Side-chain recognition between a nanobody and a core-binding domain

The target is a core-binding (CB) domain-containing protein from the Microgenomates group: MFLVLPQHLKSFSLWLTSSGYQPNTIRSYIFDLQFFLKNTNDQLSVESISTFISSNANQNNSLRRLASLSKFCLFAFDQKLTDQNFFLLAKKQSVSTPRFSVSELLSEFSTYLIHQGKSPVTIKNYQSDLRQFIDFCEHQ

The starting binder is a nanobody of 114 residues: QVQLVESGGGLVQVGGSLRLSCVVSGSISSDYNLGWYRQAPGKRREMVADIFIYNFKLYAGSVKGRFTISRDNAKKTSYLQMNNVKPEDTGVYYCRLEDDKSYWGQGTQVTVSS

This is the structural model for those sequences.
């Protein structure tokens, strides 16, 4: 997690200037970044970025916000304010988010019950309940 | 090691068209931004166009409506289509790649003649 301060926004503006960006473009980046920061209490993290990507990836005006956030995360990593590029990490996490089937969740619960010392009879009864639940899901 | 190789530069007449290519080689992440920058004699390097990982495109005001940036992820290639070129477009054009680092190509010369 990285707390974004006003001096970081000033440094970002200077970094963009030295990279050949025009003032109107820099103002747009700062405006988009301030929108992100308002919604995240100035906190930059893989989680806050992942949520923002999910909320914004399908809207035309939102793509500029994602571009601005991507550029800021590169700045922060390049200037060693962060130890990783949080935008790229958040995107990788979003793509590789596991999908849990009902069967997998119920199997993990059965494993948990074994580790809690439940009797074989109790586990067998849960297996019966699991079958009924699966049948319900298949015939909804 | 990441390498960027620009091609397609050269001499073009005012009002003409030119297409620049940038081929990326080496080990990079699957998520990266691409850009084109230029430097005219006696001027600082300036951004011309960016294309971001969600296909959002950004252009300098001086080239908007005339230049188009695109990418082919399968070929790891960025393109800059330059239409209706002007003398002010003369300069060295550099490809830039951004993932967790910034990488630059060697540059390709574009000269617009009257």
């Amino acid at each position: 997690m990285f707390l974004v301060l006003p001096q970081h926004l000033k440094s970002f503006s200077l970094w963009l200037t030295s990279s050949g960006y025009q003032p109107n473009t820099i103002r747009s980046y700062i405006f988009d970044l301030q929108f992100f920061l308002k919604n995240t209490n100035d906190q930059l993290s893989v989680e806050s970025i992942s949520t923002f990507i999910s909320s914004n990836a399908n809207q035309n005006n939102s793509l500029r916000r994602l571009a601005s956030l991507s550029k800021f995360c590169l700045f922060a990593f390049d200037q060693k304010l962060t130890d990783q590029n949080f935008f790229l990490l958040a995107k990788k996490q979003s793509v590789s988010t596991p999908r849990f089937s009902v069967s997998e969740l119920l199997s993990e619960f059965s494993t948990y019950l074994i580790h809690q010392g439940k009797s074989p009879v109790t586990i067998k009864n849960y297996q019966s309940d699991l079958r009924q639940f699966i049948d319900f899901c298949e015939h909804q | 090691q990441v390498q960027l190789v620009e091609s397609g530069g050269g001499l073009v007449q005012v009002g003409g068209s030119l297409r620049l290519s940038c081929v990326v080689s080496g080990s990079i992440s699957s998520d990266y931004n691409l850009g084109w920058y230029r430097q005219a004699p006696g001027k600082r390097r300036e951004m011309v166009a960016d294309i971001f990982i969600y296909n959002f495109k950004l252009y300098a005001g001086s080239v908007k409506g005339r230049f188009t940036i695109s990418r082919d992820n399968a070929k790891k290639t960025s393109y800059l289509q330059m239409n209706n070129v002007k003398p002010e477009d003369t300069g060295v054009y550099y490809c830039r790649l951004e993932d967790d680092k910034s990488y630059w190509g060697q540059g390709t010369q574009v000269t617009v003649s009257s």

The site is mostly helical. It combines the target's nonpolar L63, L66, A67, L74, F87 and L88 with the aromatic Y21 and Y29 and the positively charged R64, K71 and K91. The nanobody meets it with all three CDR loops and part of its framework. Residues are numbered sequentially along each chain, without an antibody scheme. All structures and binding effects described here are computed, not measured.

The first step is L58R in the binder's CDR2, where leucine rests against the target's Y29. Think of it as a large downgrade to predicted binding. No reliable pose emerges, so the contacts cannot say why, and the starting design remains the running best.

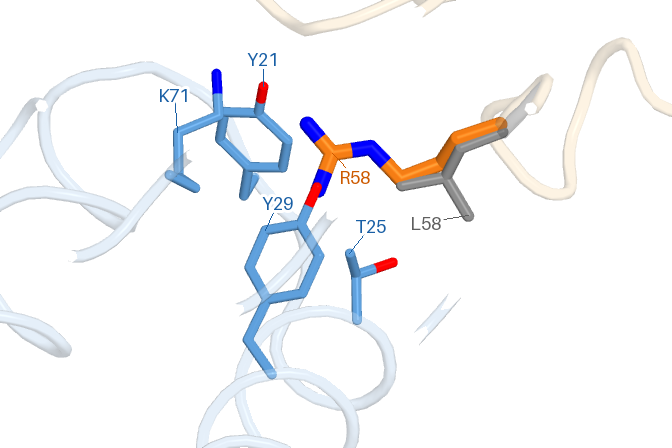
L58R laid onto the earlier pose near target Y21, T25, Y29 and K71, with the old side chain gray, the new one orange and target residues blue. Only one of the repeated predictions is pictured each time, with dashes for its possible hydrogen bonds; a bond that most other predictions lack is treated as absent in the text.

Next comes D50Y, replacing a CDR2 aspartate that hydrogen-bonds to the target's Y21. Compared with the running best, it is predicted to reduce affinity sharply. The complex has no dependable geometry; a bulky ring may not fit where the short carboxylate sits.

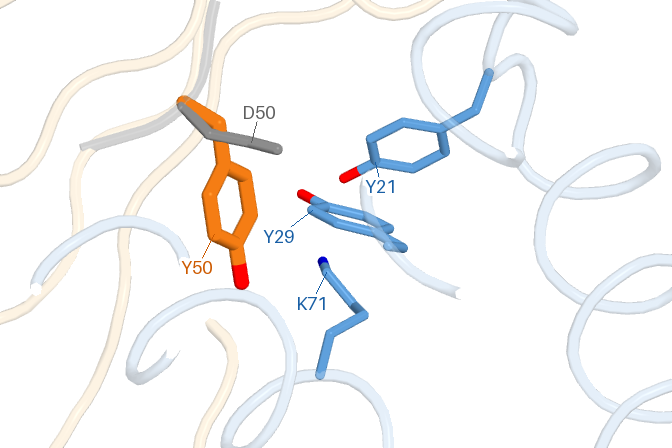
D50Y on the earlier pose, with target Y21, Y29 and K71.

The third step pairs F56G with D99Y. The binder's F56 lies against target L63, R64 and A67, while the backbone of its D99, in CDR3, hydrogen-bonds to target N85. The computed result is much weaker binding, with no settled pose. Removing a well-packed ring is a plausible cause, but the two substitutions cannot be separated.

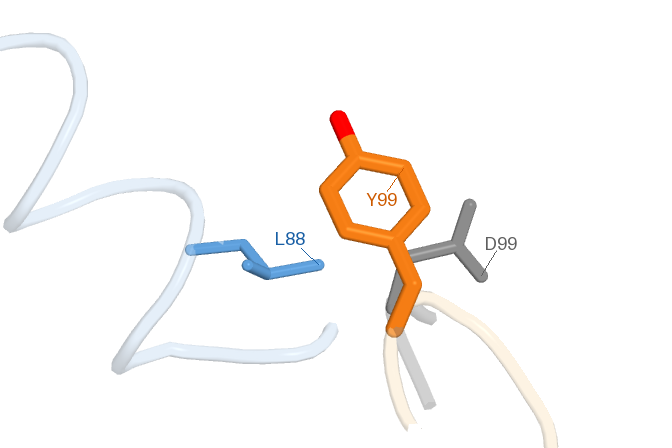
D99Y with target L88.

E98T alters a CDR3 glutamate that forms a salt bridge with the target's K71 and leans on L74. Predicted binding suffers greatly. The binder cannot be placed with confidence, perhaps because threonine has neither the charge nor the reach to pair with the lysine.

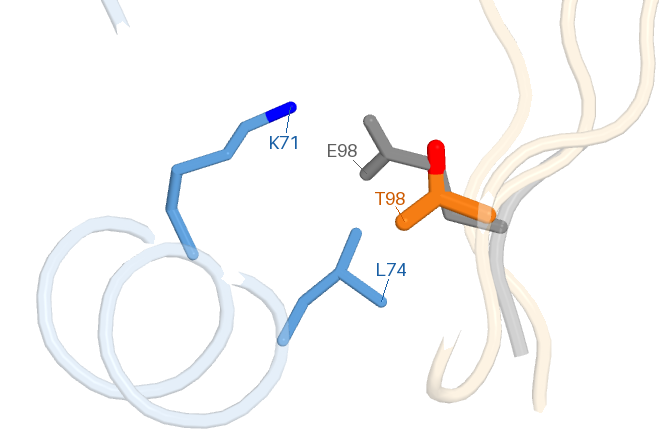
E98T on the earlier pose, with target K71 and L74.

I53V trims a carbon from the binder's CDR2 isoleucine, which touches target F87 and K91. Think of this as a downgrade to modelled binding. Valine keeps no lasting contact with the target, suggesting that the extra carbon is needed to reach that surface.

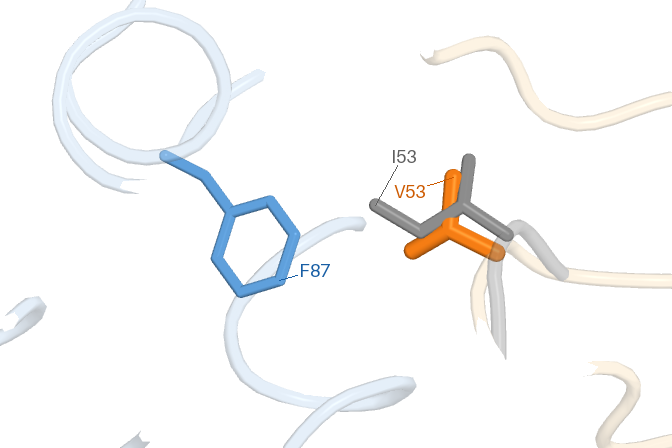
I53V with target F87, the old binder laid onto the new pose.

D50R reverses the charge of the aspartate bonded to the target's Y21. Relative to the running best, it is predicted to lower affinity steeply, and no trustworthy pose results. Arginine and tyrosine are both larger than aspartate and both lack its negative charge, so either crowding or loss of that partner for Y21 could be responsible.

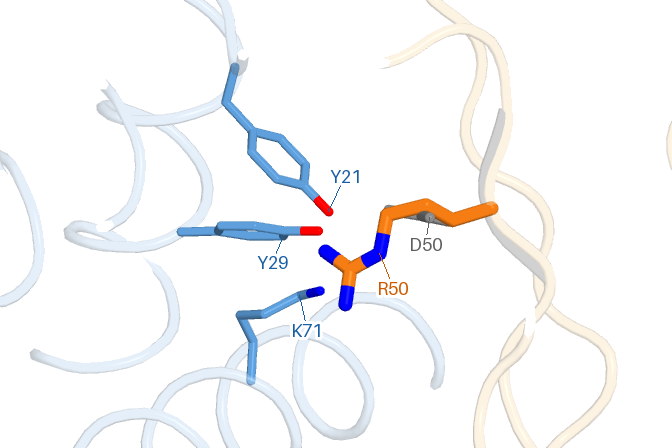
D50R on the earlier pose, with target Y21, Y29 and K71.

D99F and D100N then change adjacent CDR3 aspartates, the first bonded through its backbone to target N85 and the second resting on target F77. Computed binding is essentially unaltered. F99 keeps the backbone bond and meets L88, while N100 only grazes L74, F77 and L88; the binder's F52 also gains contact with target K71. Gains and losses may cancel, and neither acid appears essential. The pair is not carried forward.

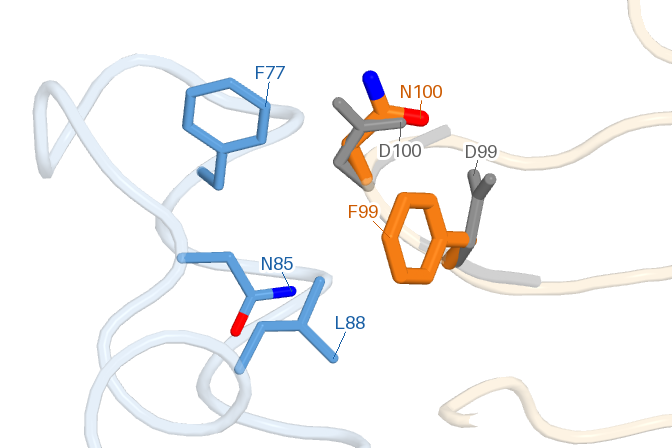
D99F and D100N with target F77, N85 and L88.

The eighth step combines L58R with D100Q, replacing the leucine on target Y29 and the aspartate on target F77. Predicted binding improves greatly, and this becomes the running best. R58 lies along the target's T25 and Y29 and hydrogen-bonds to S28, although it comes close to the like-charged R64. Q100 rests on target L88, and the binder's D99 loses its backbone bond to N85. Arginine can pack with its stem while bonding with its tip, which seems to suit this partly polar patch. Yet L58R alone was strongly unfavorable and D100Q is untested alone, so the credit belongs to the pair.

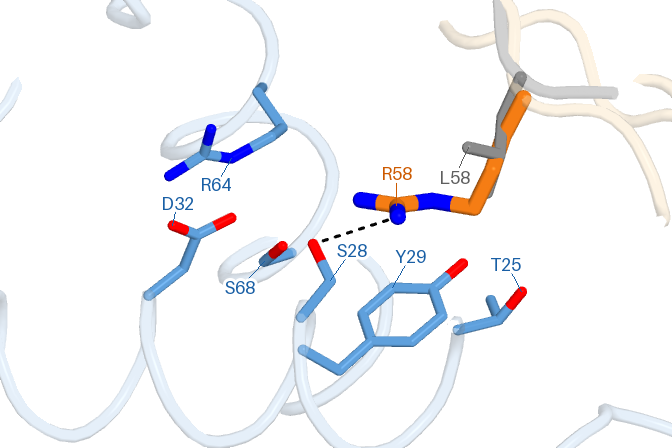
L58R with target T25, S28, Y29, D32, R64 and S68.

On this new background, E98D shortens the binder's acid that engages target K71 and L74. Think of it as a major downgrade to expected binding. D98 keeps both contacts, but elsewhere the binder's D31 loses its salt bridge to target K91, and its Y54 leaves target F87 while gaining a hydrogen bond to K91. The shorter chain may reach K71 only at some cost to the wider fit.

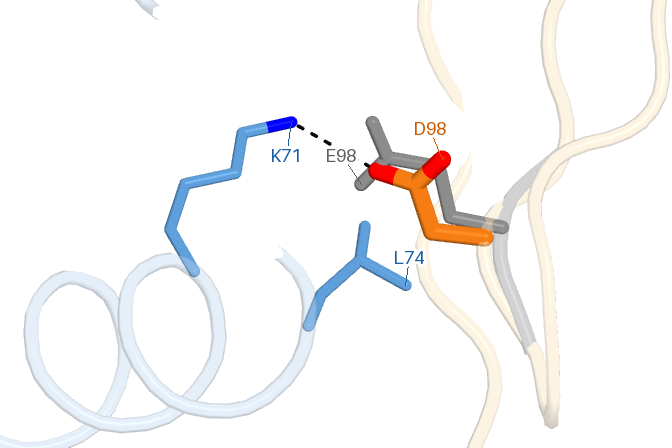
E98D with target K71 and L74.

F52R replaces a CDR2 ring that covers the target's A67. Against the running best, it is predicted to cut affinity severely. No convincing pose is found. A flat nonpolar face probably suits the small alanine better than a positive charge does, especially with target K71 nearby.

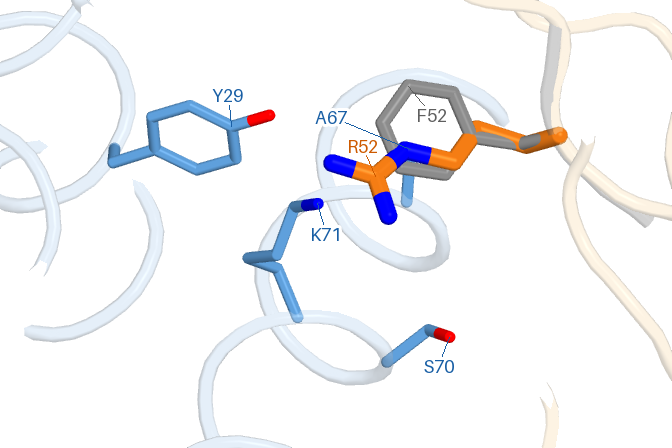
F52R on the earlier pose, with target Y29, A67, S70 and K71.

D99G removes a binder side chain that now only brushes target L74, N85 and L88. The computation gives tighter binding, and G99 joins R58 and Q100 in the running best. Glycine makes the same faint contacts, but the binder's R96 no longer sits close to the target's like-charged K71. A more flexible CDR3 may relieve that repulsion, though the contacts do not establish the cause.

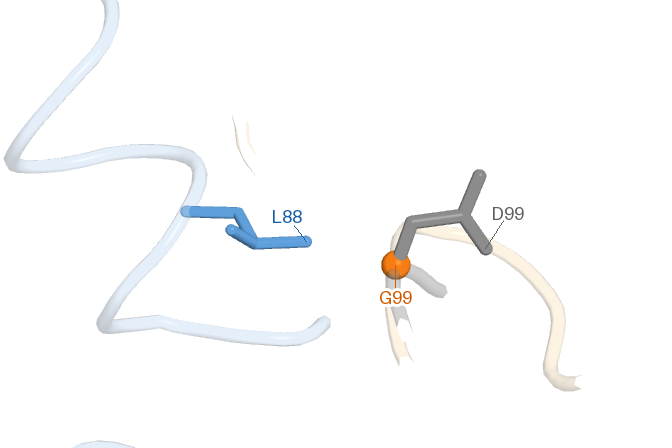
D99G with target L88.

E98D is now made beside that glycine, with the binder's glutamate still engaging target K71 and L74. Predicted binding suffers, though by less than before. Aspartate again retains both contacts, so they do not explain the loss. Together with E98T, the result suggests that the length of glutamate matters here, and that charge alone is not enough.

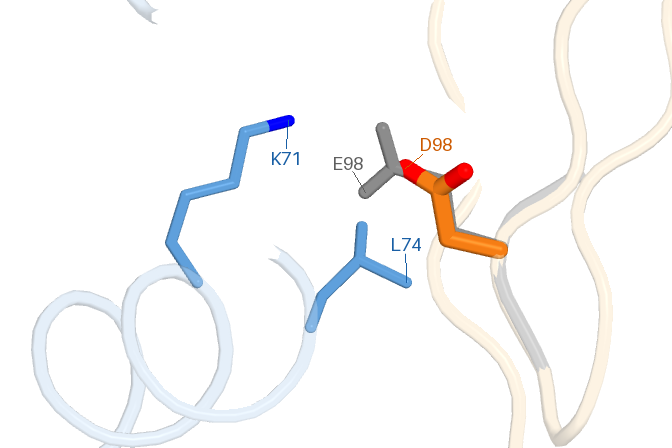
E98D in the G99 background, with target K71 and L74.

D31E and D50T come together. The binder's D31, in CDR1, lies against target K91 and forms a salt bridge with it; its D50 both touches and hydrogen-bonds to target Y21. Think of the pair as a large downgrade to computed binding. The pose becomes uncertain. The outcome fits the earlier sensitivity of position 50, but the longer acid at 31 could also contribute.

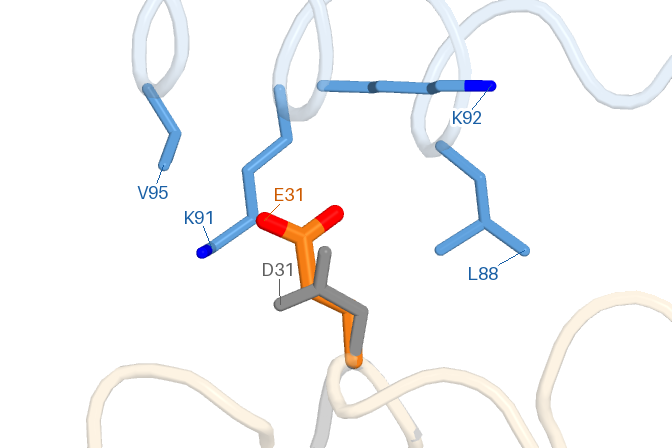
D31E on the earlier pose, with target L88, K91, K92 and V95.

N33S is paired with K101R. The binder's N33, in CDR1, hydrogen-bonds to target S70, whereas its K101, in CDR3, has no persistent target contact. Compared with the running best, the pair is predicted to reduce affinity greatly. S33 loses the bond and merely skims target K71, R101 stays unengaged, and the binder's Y37 stops packing against target Y21. The lost bond is a likely cause, though this step does not isolate it.

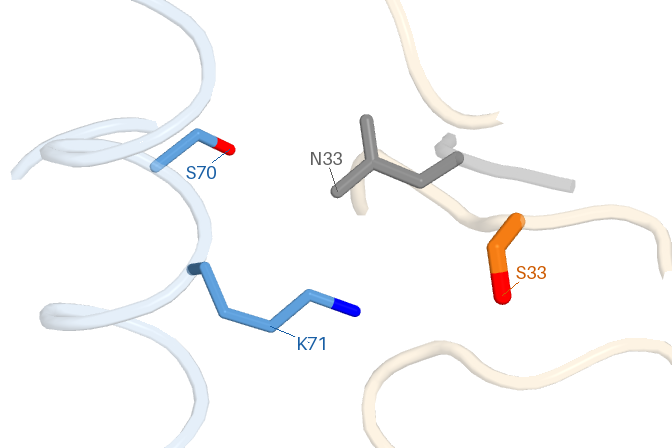
N33S with target S70 and K71.

D31T with N33A changes the binder's partners for target K91 and S70 at once. Computed binding is far weaker, and no reliable arrangement emerges. Threonine cannot form the salt bridge and alanine has no side-chain group for hydrogen bonding, so either loss, or both, may matter.

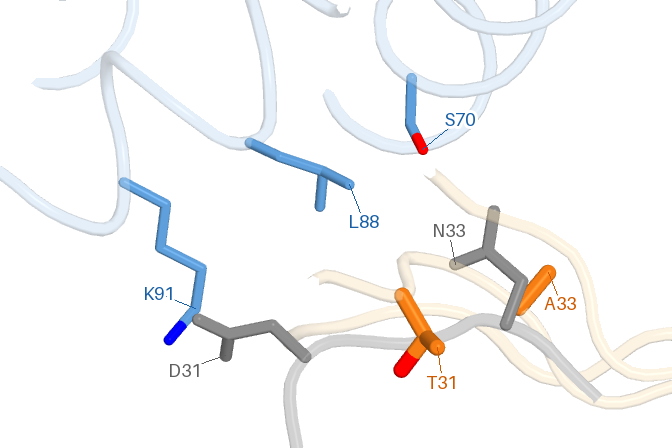
D31T and N33A on the earlier pose, with target S70, L88 and K91.

N33S is then made alone, replacing the binder's asparagine bonded to target S70. Modelled binding suffers heavily. Serine makes only glancing contact with target Y21 and K71. This substitution is therefore sufficient for a large predicted loss without K101R, probably because serine, though polar, is too short to reach S70.

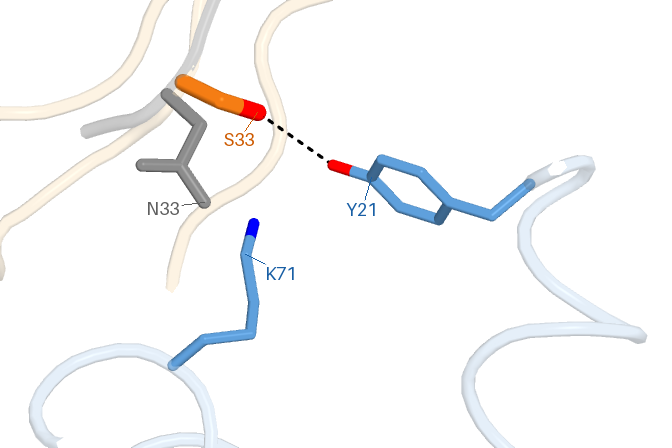
N33S with target Y21 and K71, the old binder laid onto the new pose.

Y54K replaces a CDR2 tyrosine nestled against target L66, F87 and K91. Think of it as a steep downgrade to predicted binding. Lysine gives up those contacts and touches target L63 instead, and a new salt bridge between the binder's D50 and target K71 does not compensate. A slender, charged chain is probably a poor stand-in for a broad ring on this greasy surface.

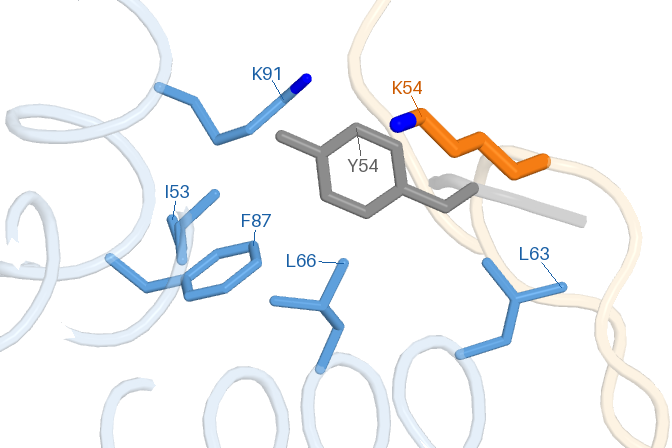
Y54K with target I53, L63, L66, F87 and K91.

R58I returns a nonpolar residue to the binder's position 58. In the running best, the arginine rests on target Y29, hydrogen-bonds to S28 and S68, and forms a salt bridge with target D32, while remaining near R64. The substitution is predicted to reduce affinity. Isoleucine keeps only the Y29 contact, although the bridge from binder D50 to target K71 appears again. The polar bonds of arginine seem to outweigh the nearby like charge, at least with G99 and Q100 present.

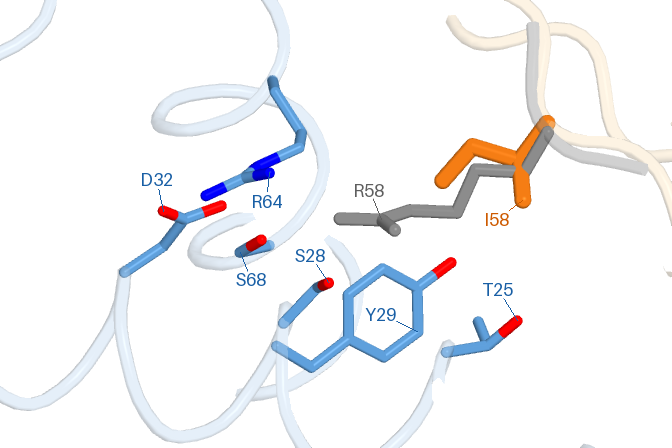
R58I with target T25, S28, Y29, D32, R64 and S68.

The best design overall carries L58R, D99G and D100Q. It is predicted to bind far better than the start, with a confidently modelled interface: QVQLVESGGGLVQVGGSLRLSCVVSGSISSDYNLGWYRQAPGKRREMVADIFIYNFKRYAGSVKGRFTISRDNAKKTSYLQMNNVKPEDTGVYYCRLEGQKSYWGQGTQVTVSS

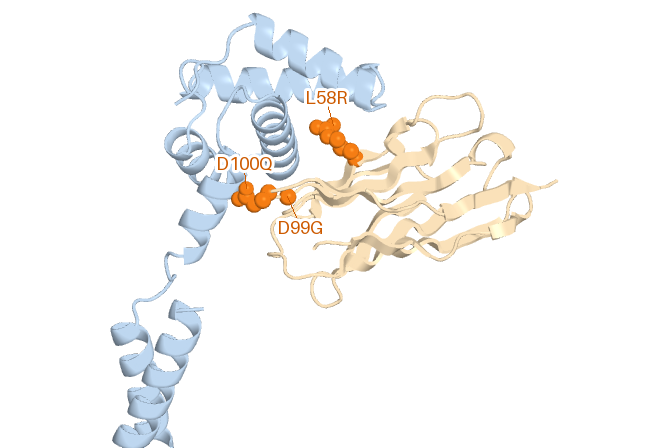
The final complex, with the target pale blue, the binder pale orange and side chains that differ from the start as orange spheres.

The predictions favor a binder that covers the target's helices with large nonpolar CDR2 side chains: F52 over A67, I53 against F87 and K91, and Y54 against L66, F87 and K91. The binder's F56, on target L63, R64 and A67, probably belongs in this group, though it was never changed alone. Shortening position 53 or putting a positive charge at 52 or 54 is disfavored.

Around this core, the predictions favor polar side chains of the right length: asparagine at 33 for target S70, aspartate at 50 for Y21 and glutamate at 98 for K71. Aspartate at 31 pairs with K91, although it was tested only alongside other substitutions. The binder's framework Y37, M47 and G61 also hold the target loop from G20 to Q22, but were not varied. Shorter replacements at 33 and 98 are best avoided even when they seem conservative, as are bulky ones at 50.

Positions 99 and 100 appear more tolerant, with glycine and glutamine the best combination seen. At 58, the predictions favor an arginine reaching target S28, Y29, D32 and S68, but only in designs that also carry Q100.